A nanobody against a Bacillaceae PDC sensor domain

A glutamate stands among aromatic side chains on a largely helical face of the target, a PDC sensor domain-containing protein from Bacillaceae. Its carboxylate can accept hydrogen bonds, while the tyrosines, phenylalanines and valines around it offer surfaces for nonpolar packing. The binder is a nanobody of 120 residues. All structures and binding effects described here come from computation, and none from measurement.

Target sequence: PYQGAKYELKVNEAIEKTSNELQAMMKKDEHERTFSMDLRVIERMKEKLTSFVQSYPFDRLNASEHEVYLNEFLHVNENVEAVWSNRIDGTFIYSNPPAGLVNAKARPWFVEATKGNVYVSSVYTSALTKRPCLTISAPIVQDGSVVGVVGIDLSV

Starting nanobody: QVQLQESGGGLVQPGGSLRLSCTASESISDLFVMGWYRQISGKERELVARIFSYSGITDYSDSVKGRFTITRDNTKNTVYLQMNSLKRGDTAVYYCNAFQFTKTGSEDIWGQGTQVTVSS

Here is the predicted structure of the unmutated complex.
Amino acid sequence: PYQGAKYELKVNEAIEKTSNELQAMMKKDEHERTFSMDLRVIERMKEKLTSFVQSYPFDRLNASEHEVYLNEFLHVNENVEAVWSNRIDGTFIYSNPPAGLVNAKARPWFVEATKGNVYVSSVYTSALTKRPCLTISAPIVQDGSVVGVVGIDLSV
Amino acid sequence: QVQLQESGGGLVQPGGSLRLSCTASESISDLFVMGWYRQISGKERELVARIFSYSGITDYSDSVKGRFTITRDNTKNTVYLQMNSLKRGDTAVYYCNAFQFTKTGSEDIWGQGTQVTVSS
């Protein structure tokens, strides 16, 4: 029961933290009343990204192809404000906006994706846009092994 | 679900031209990318050309660059493949393909194919 309660509490705390952070950000920025957190939207974007990465051979695409596919994803999904991909060593293949970070090895979204998990962050201030965002990342898989990561930032 | 209908295939002599059409049952502006693949007898299906819905960027296989042109007409929900300077090696079944995001993920949509035969 302790492990079960800890597990459920961790999940509930992550959801509640994200919701509370969104409310605080909406109060701070009165002219951006358009954003509200909807857990269904986050889950749909998680599923879209997962399906996207699994539907195309990102493990075999070159950098120019990463650019085309990722930019198209960014445009088609209006709530996405950044899109990128990484090699397994943490270096960036492509990023829009361009990444200021040379290597992503220490980032939670990279670490979790390299374990084979689709990751969803709490709300935090984007280093790319300087606005509140939520990161989703997914593994690029080749023959059962993670060989890279695709990530997106959602506007919140 | 979106359905794709190809037309325009047929028999043509080397050096000739054909124009393939692919009409979608719903608006193509909502699709992510549309394109053409072909299956040459005894080989795997391969990309021929594609066009992305937002950017309009086109991509061609090396074997058809300069000879084939992909275009689209959103008002007719149709994508075209203009095939010029046809060679015997272009003989294949040509398939229209589209990719779309859905509520539960994504969907890869295929037409039934149209035969193109280049022969004297």

Numbering runs sequentially along each chain and follows no antibody scheme. In the starting design, binder Tyr54 and Ser55 of CDR2 hydrogen-bond to that glutamate, Glu72. Binder Phe32 of CDR1, with Phe99 and Phe101 of CDR3, lies against the target's aromatic patch. This design is the first lead, and each variant is made from the lead of the moment.

Introducing Phe99 to His and Thr102 to Lys into the binder decreases its predicted affinity. Phe99 rests against target Ser55 and Tyr56, whereas Thr102 only grazes target Lys48. The variant cannot be placed reliably on the target. A more polar ring or a lysine near another lysine could be responsible, and the starting design remains the current lead.

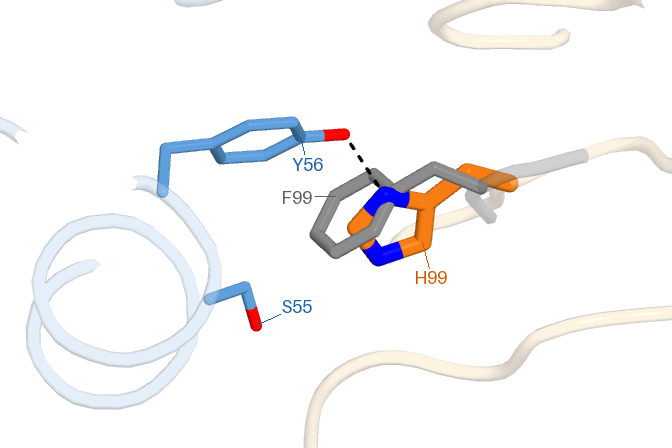
Phe99 to His beside target Ser55 and Tyr56, with the old side chain gray, the new one orange and the target's residues blue. In every panel, a dashed line is a polar contact in that particular model; the text goes by what most predictions agree on, which may be fewer bonds.

Against the target, the variant with Ser53 to Ile and Lys103 to Ser is predicted to perform better than the current lead. Ser53 scarcely reaches target Glu72, but Ile53 forms a backbone hydrogen bond with it, perhaps because the branched side chain adjusts the loop. Position 103 stays at the fringe of target Arg44, where removing a positive charge may ease repulsion. Either mutation could account for the gain, and both are carried forward.

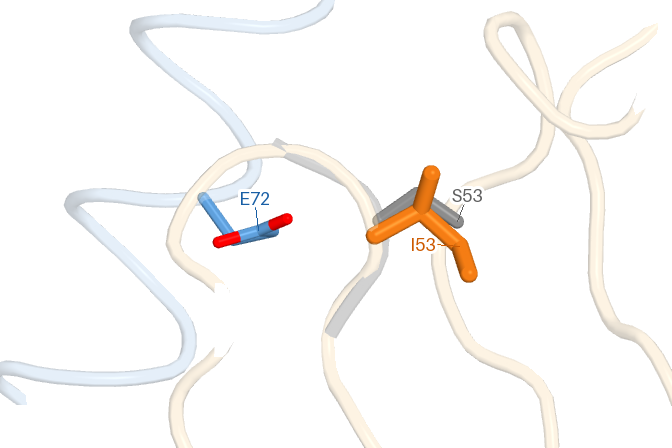
Ser53 to Ile beside target Glu72.

For Phe32 to Leu, the predicted outcome is a large loss of affinity. In the current lead, the ring nestles among target Phe52, Tyr56, Tyr69, Glu72, Phe73 and Val76. Leucine gives up Tyr69 and Phe73, and the bond from binder Ile53 to Glu72 disappears, although binder Phe101 gains contact with Val76. This single mutation suggests that the pocket needs the breadth of a ring as well as hydrophobicity.

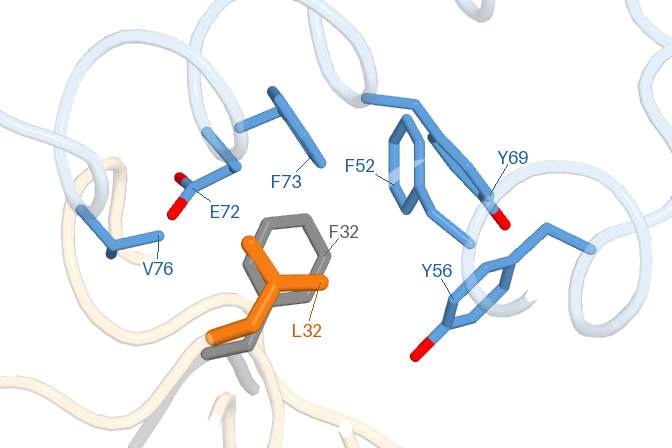
Phe32 to Leu among target Phe52, Tyr56, Tyr69, Glu72, Phe73 and Val76.

Under Phe32 to Lys and Ile53 to Leu, the computed affinity moves sharply downward. The ring in the pocket and the residue whose backbone bonds to target Glu72 are replaced together, and no dependable binding geometry emerges. Burying a charge among nonpolar groups is probably costly, though the part played by Leu53 cannot be separated.

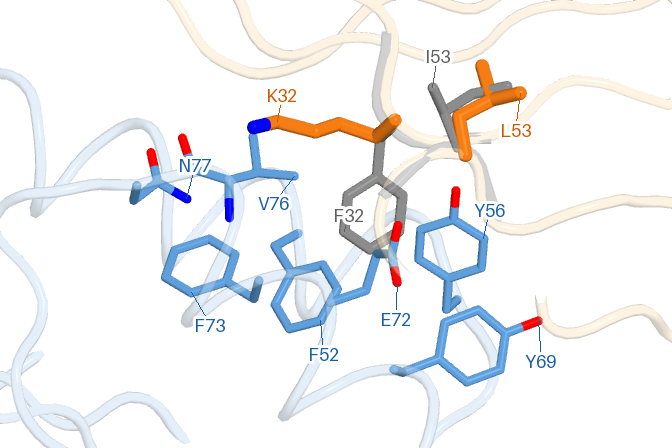
Phe32 to Lys and Ile53 to Leu, laid onto the earlier design's pose, near target Phe52, Tyr56, Glu72 and Phe73.

The next variant pairs Thr102 with a change to Phe and Ser106 with a change to Arg, and it is modelled as a far looser binder than the current lead. Ser106 hydrogen-bonds to target Ser51 through both backbone and side chain, while Thr102 lies just within reach of target Lys48. The variant's position on the target is uncertain, so crowding or charge repulsion along this helix is only a possible explanation.

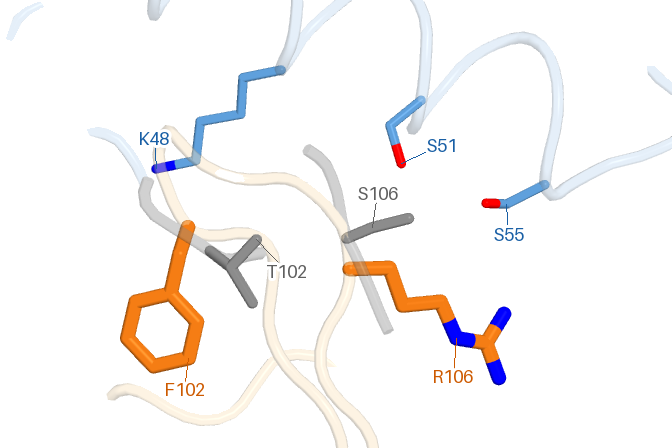
Ser106 to Arg and Thr102 to Phe near target Lys48, Ser51 and Ser55.

Given Arg50 to Asn and Tyr54 to Lys, the variant is expected to fall far short of the current lead. Arg50 hydrogen-bonds to target Tyr69, and Tyr54 leans on target His75 while its backbone bonds to Glu72. No convincing complex forms in the model. Asparagine lacks the reach of arginine and lysine lacks the flat face of tyrosine, so both mutations may weaken the hold of CDR2.

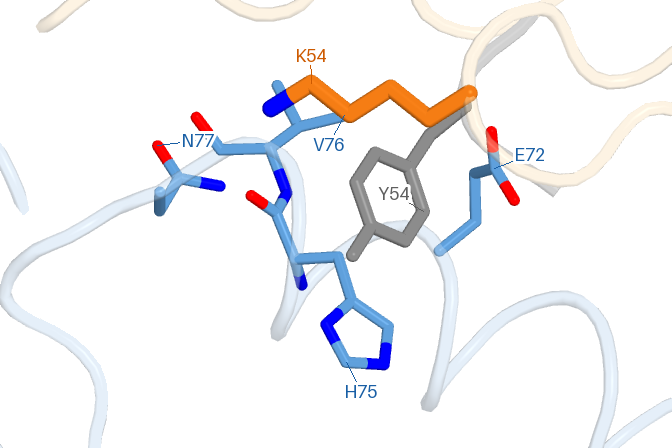
Tyr54 to Lys, laid onto the earlier design's pose, near target Glu72, His75, Val76 and Asn77.

Introducing Phe32 to Leu and Phe99 to Ile greatly decreases predicted affinity. Both original rings touch target Tyr56, and without them the binder finds no well-defined seat. Leu32 is already unfavorable alone, so this result says little about Ile99.

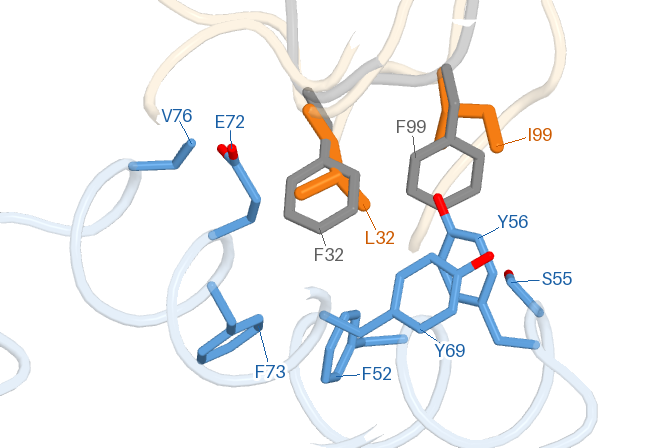
Phe32 to Leu and Phe99 to Ile around target Phe52, Ser55, Tyr56 and Phe73.

The variant with Phe99 to Leu and Phe101 to Leu performs far worse than the current lead in the prediction. Phe99 covers target Ser55 and Tyr56, and Phe101 meets target Lys48, Phe52 and Phe73. The leucines preserve nonpolar character, yet the binding mode becomes uncertain, which suggests that ring size or shape matters in at least one of these positions.

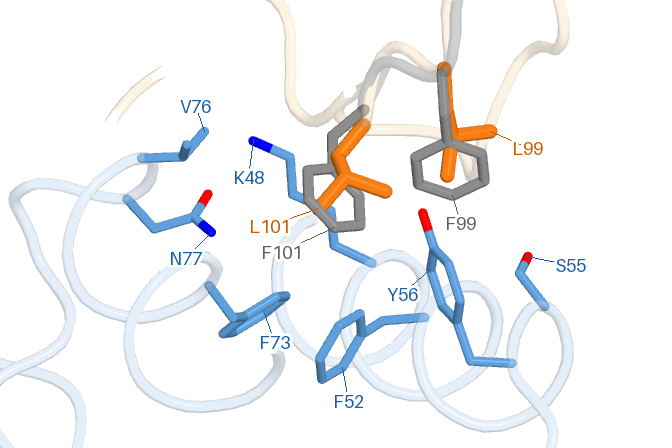
Phe101 to Leu and Phe99 to Leu near target Lys48, Phe52, Ser55, Tyr56 and Phe73.

For Phe32 to Lys with Gly105 to Tyr, the prediction is a large loss of affinity. A charged chain replaces the ring in the aromatic pocket, and a bulky residue replaces a glycine that skims target Glu47, Lys48 and Ser51. The new contacts cannot be assigned with confidence, and either mutation could be at fault.

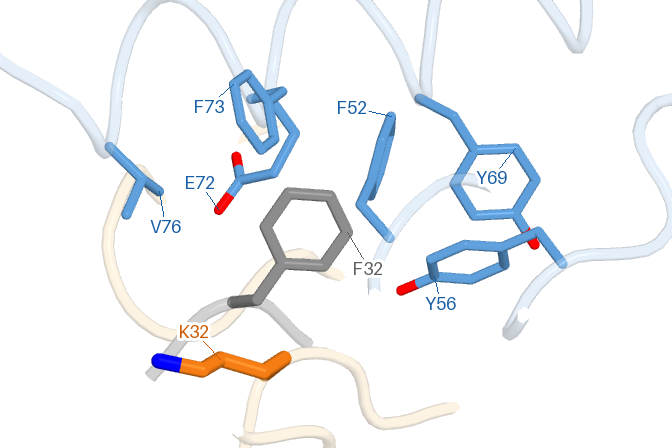
Phe32 to Lys among target Phe52, Tyr56, Tyr69, Glu72, Phe73 and Val76.

Under binder Ser55 to Asp and Thr102 to Asn, modelled affinity drops steeply. This serine bonds to target Glu72 through its backbone and its hydroxyl, whereas Thr102 has only marginal contact with target Lys48. Aspartate would set one carboxylate against another. That repulsion is a plausible cause, although the variant has no reliable placement and Asn102 is not tested alone.

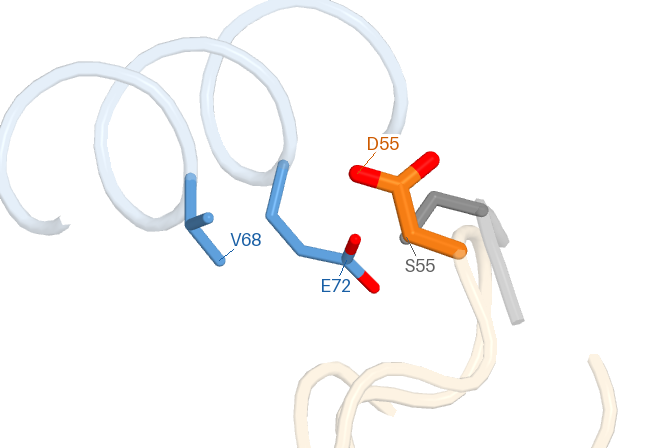
Binder Ser55 to Asp beside target Val68 and Glu72.

When the mutations are Phe32 to Ile and Gly105 to Tyr, the result is predicted to be a much looser binder than the current lead. The model settles on no clear arrangement. A branched aliphatic chain probably fills the space between target Phe52, Tyr56 and Phe73 less well than a ring, but the added bulk at position 105 clouds the comparison.

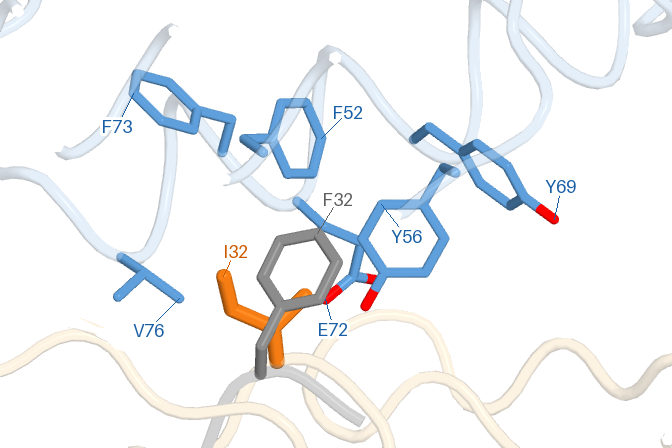
Phe32 to Ile among target Phe52, Tyr56, Tyr69, Glu72, Phe73 and Val76.

Given Gly105 to Tyr and Ser106 to Ala, the variant is expected to bind far more weakly than the current lead. Despite its size, Tyr105 merely brushes target Glu47, Lys48 and Ser51, as glycine does. Ala106 loses the hydrogen bonding to Ser51 and offers little packing in return. Binder Phe101 picks up target Val76, apparently without making up for the pair.

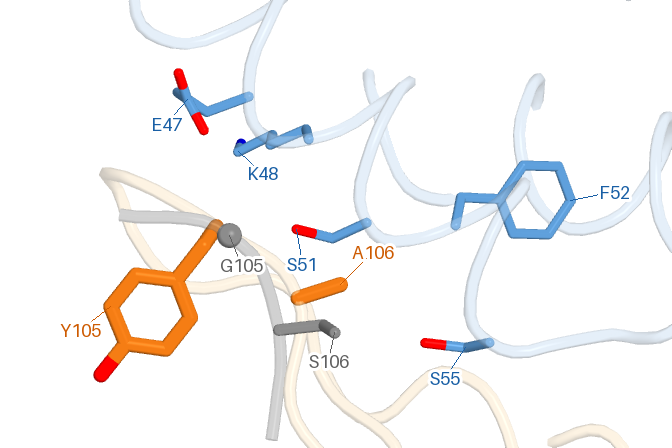
Ser106 to Ala and Gly105 to Tyr near target Glu47, Lys48, Ser51, Phe52 and Ser55.

Introducing Gly105 to Arg alone greatly decreases computed affinity. The glycine's faint contacts with target Glu47, Lys48 and Ser51 do not explain so large an effect, and the variant yields no trustworthy complex. The loop may need glycine's small size or backbone freedom, an inference that also fits the Tyr105 variants.

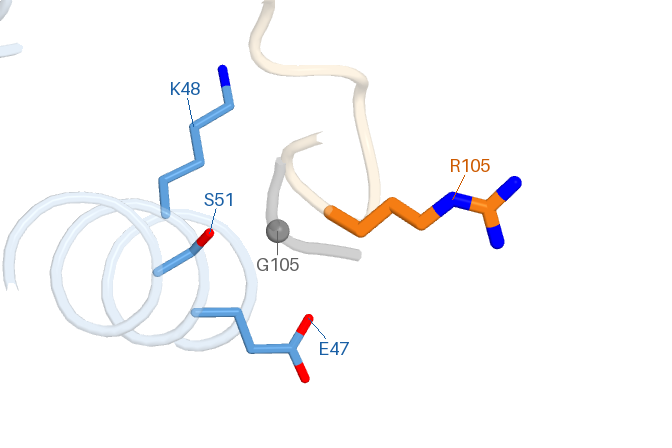
Gly105 to Arg beside target Glu47, Lys48 and Ser51.

Against the target, the Asp59 to Leu variant is predicted to perform far better than the current lead. Aspartate makes no lasting contact, whereas leucine lies against target Tyr69. Binder Arg50 also gains packing with target Tyr56 as Phe32 loses it. A nonpolar side chain seems to suit the Tyr69 ring better than a carboxylate, which prefers to stay in water. Leu59 joins the current lead.

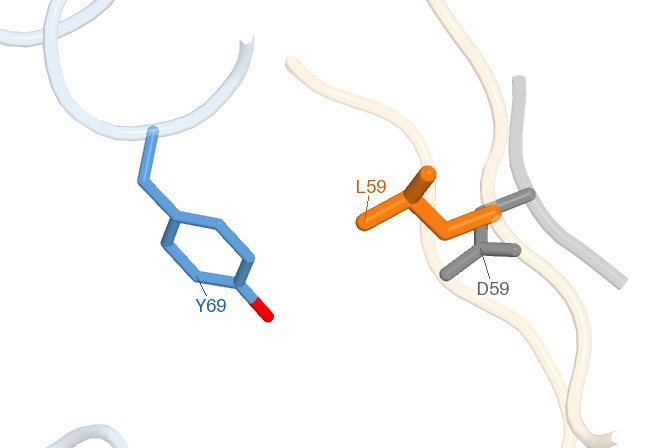
Asp59 to Leu beside target Tyr69.

For Tyr54 to Asn with Phe99 to Tyr, the computed outcome is a large loss of affinity. Asn54 keeps the backbone bond to target Glu72 but surrenders the ring's packing against target His75 and Val76, and binder Ile53 loses its own bond to Glu72. Tyr99 meets target Ser55 and Tyr56 just as phenylalanine does. The visible losses lie in CDR2, though a cost from the new hydroxyl cannot be excluded.

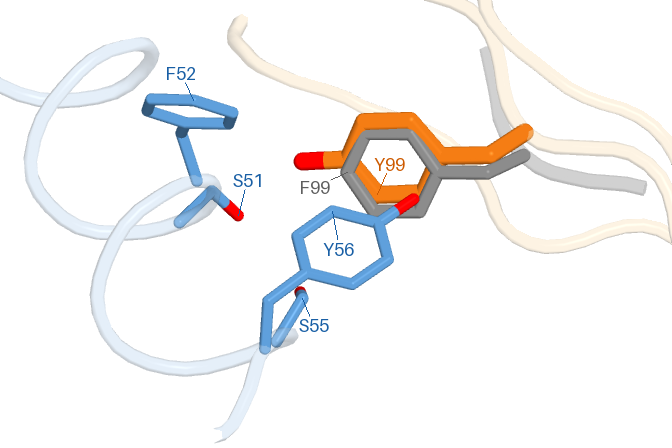
Phe99 to Tyr near target Ser51, Phe52, Ser55 and Tyr56.

Under Val33 to Asp and Ser106 to Leu, predicted affinity moves upward. Val33 hardly meets target Tyr56, while Asp33 both presses against it and hydrogen-bonds to it. Leu106 lacks the serine hydroxyl but bonds to target Ser51 through its backbone and spreads over target Ser51, Phe52 and Tyr56. Binder Phe32 regains Tyr56, and Phe101 lets go of target Phe52. The pair appears to serve both the polar and nonpolar parts of Tyr56, and both mutations are kept, their separate contributions unknown.

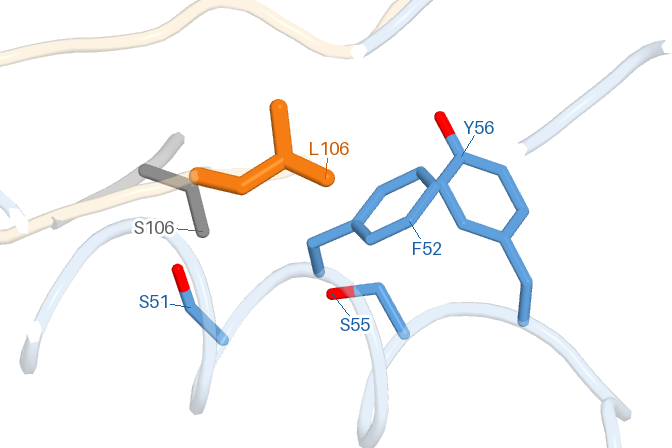
Ser106 to Leu near target Ser51, Phe52, Ser55 and Tyr56.

With Phe101 to Ile, the resulting nanobody is modelled as a looser binder than the current lead. The ring spans target Lys48, Phe73 and Val76, but isoleucine retains only Val76, and binder Leu106 stops packing against target Ser51. Binder Thr104 gains contact with target Glu47 and a backbone-to-backbone bond with Lys48, which seems insufficient to replace the ring.

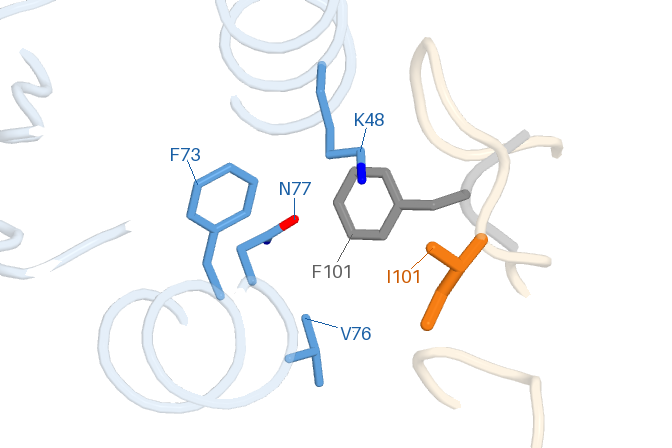
Phe101 to Ile near target Lys48, Phe73, Val76 and Asn77.

Given Leu59 to Tyr and Phe101 to Leu, the variant is expected to fall far short of the current lead. Tyr59 rests on target Glu65 instead of Tyr69. Leu101 keeps target Lys48 and Val76 but misses Phe73, and binder Leu106 again loses its packing with target Ser51. Each mutation abandons an aromatic partner, so both may contribute.

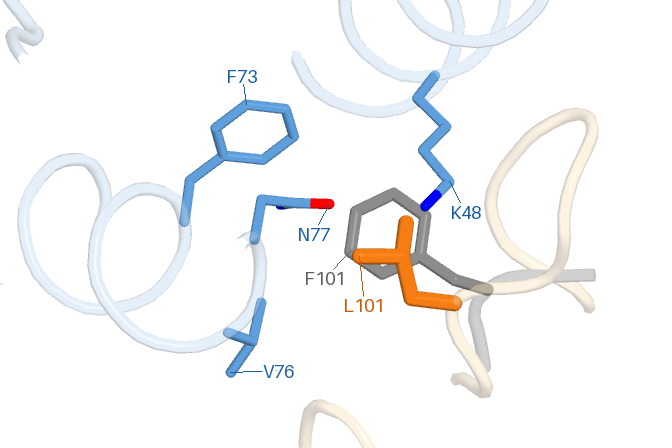
Phe101 to Leu near target Lys48, Phe73, Val76 and Asn77.

The best design overall carries Val33 to Asp, Ser53 to Ile, Asp59 to Leu, Lys103 to Ser and Ser106 to Leu. It is predicted to bind far better than the starting nanobody, and its interface is modelled with confidence.

Final nanobody: QVQLQESGGGLVQPGGSLRLSCTASESISDLFDMGWYRQISGKERELVARIFIYSGITLYSDSVKGRFTITRDNTKNTVYLQMNSLKRGDTAVYYCNAFQFTSTGLEDIWGQGTQVTVSS

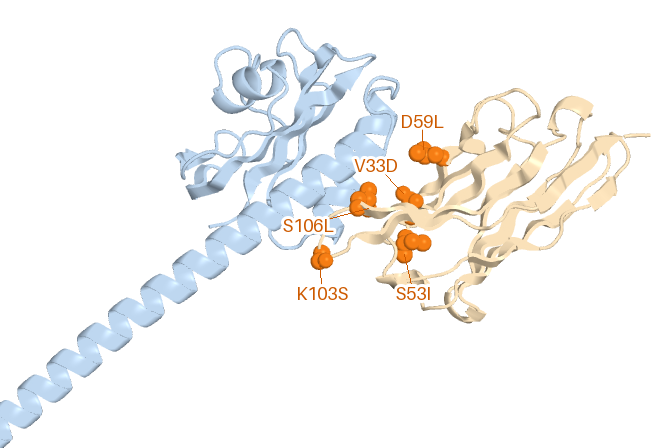
The whole final complex, with the target pale blue, the binder pale orange and the side chains that differ from the start as orange spheres.

The predictions favor a binder that meets this target's rings with rings of its own. Single mutations support phenylalanine at binder positions 32 and 101, both against target Phe73 and Val76. The case for Phe99 on target Tyr56, Tyr54 on target His75 and Arg50 on target Tyr69 rests on paired mutations. Target Glu72 is best served by hydrogen-bond donors, here the backbone of binder residues 53 to 55 and the hydroxyl of binder Ser55.

Around this core, the predictions favor leucine at binder position 59 to cover target Tyr69, and Asp33 together with Leu106 to enclose target Tyr56. They disfavor aliphatic or charged replacements for the central rings and a large side chain in place of Gly105. With less certainty, they also argue against alanine or arginine at binder position 106 and an acid at binder position 55, facing the target's glutamate.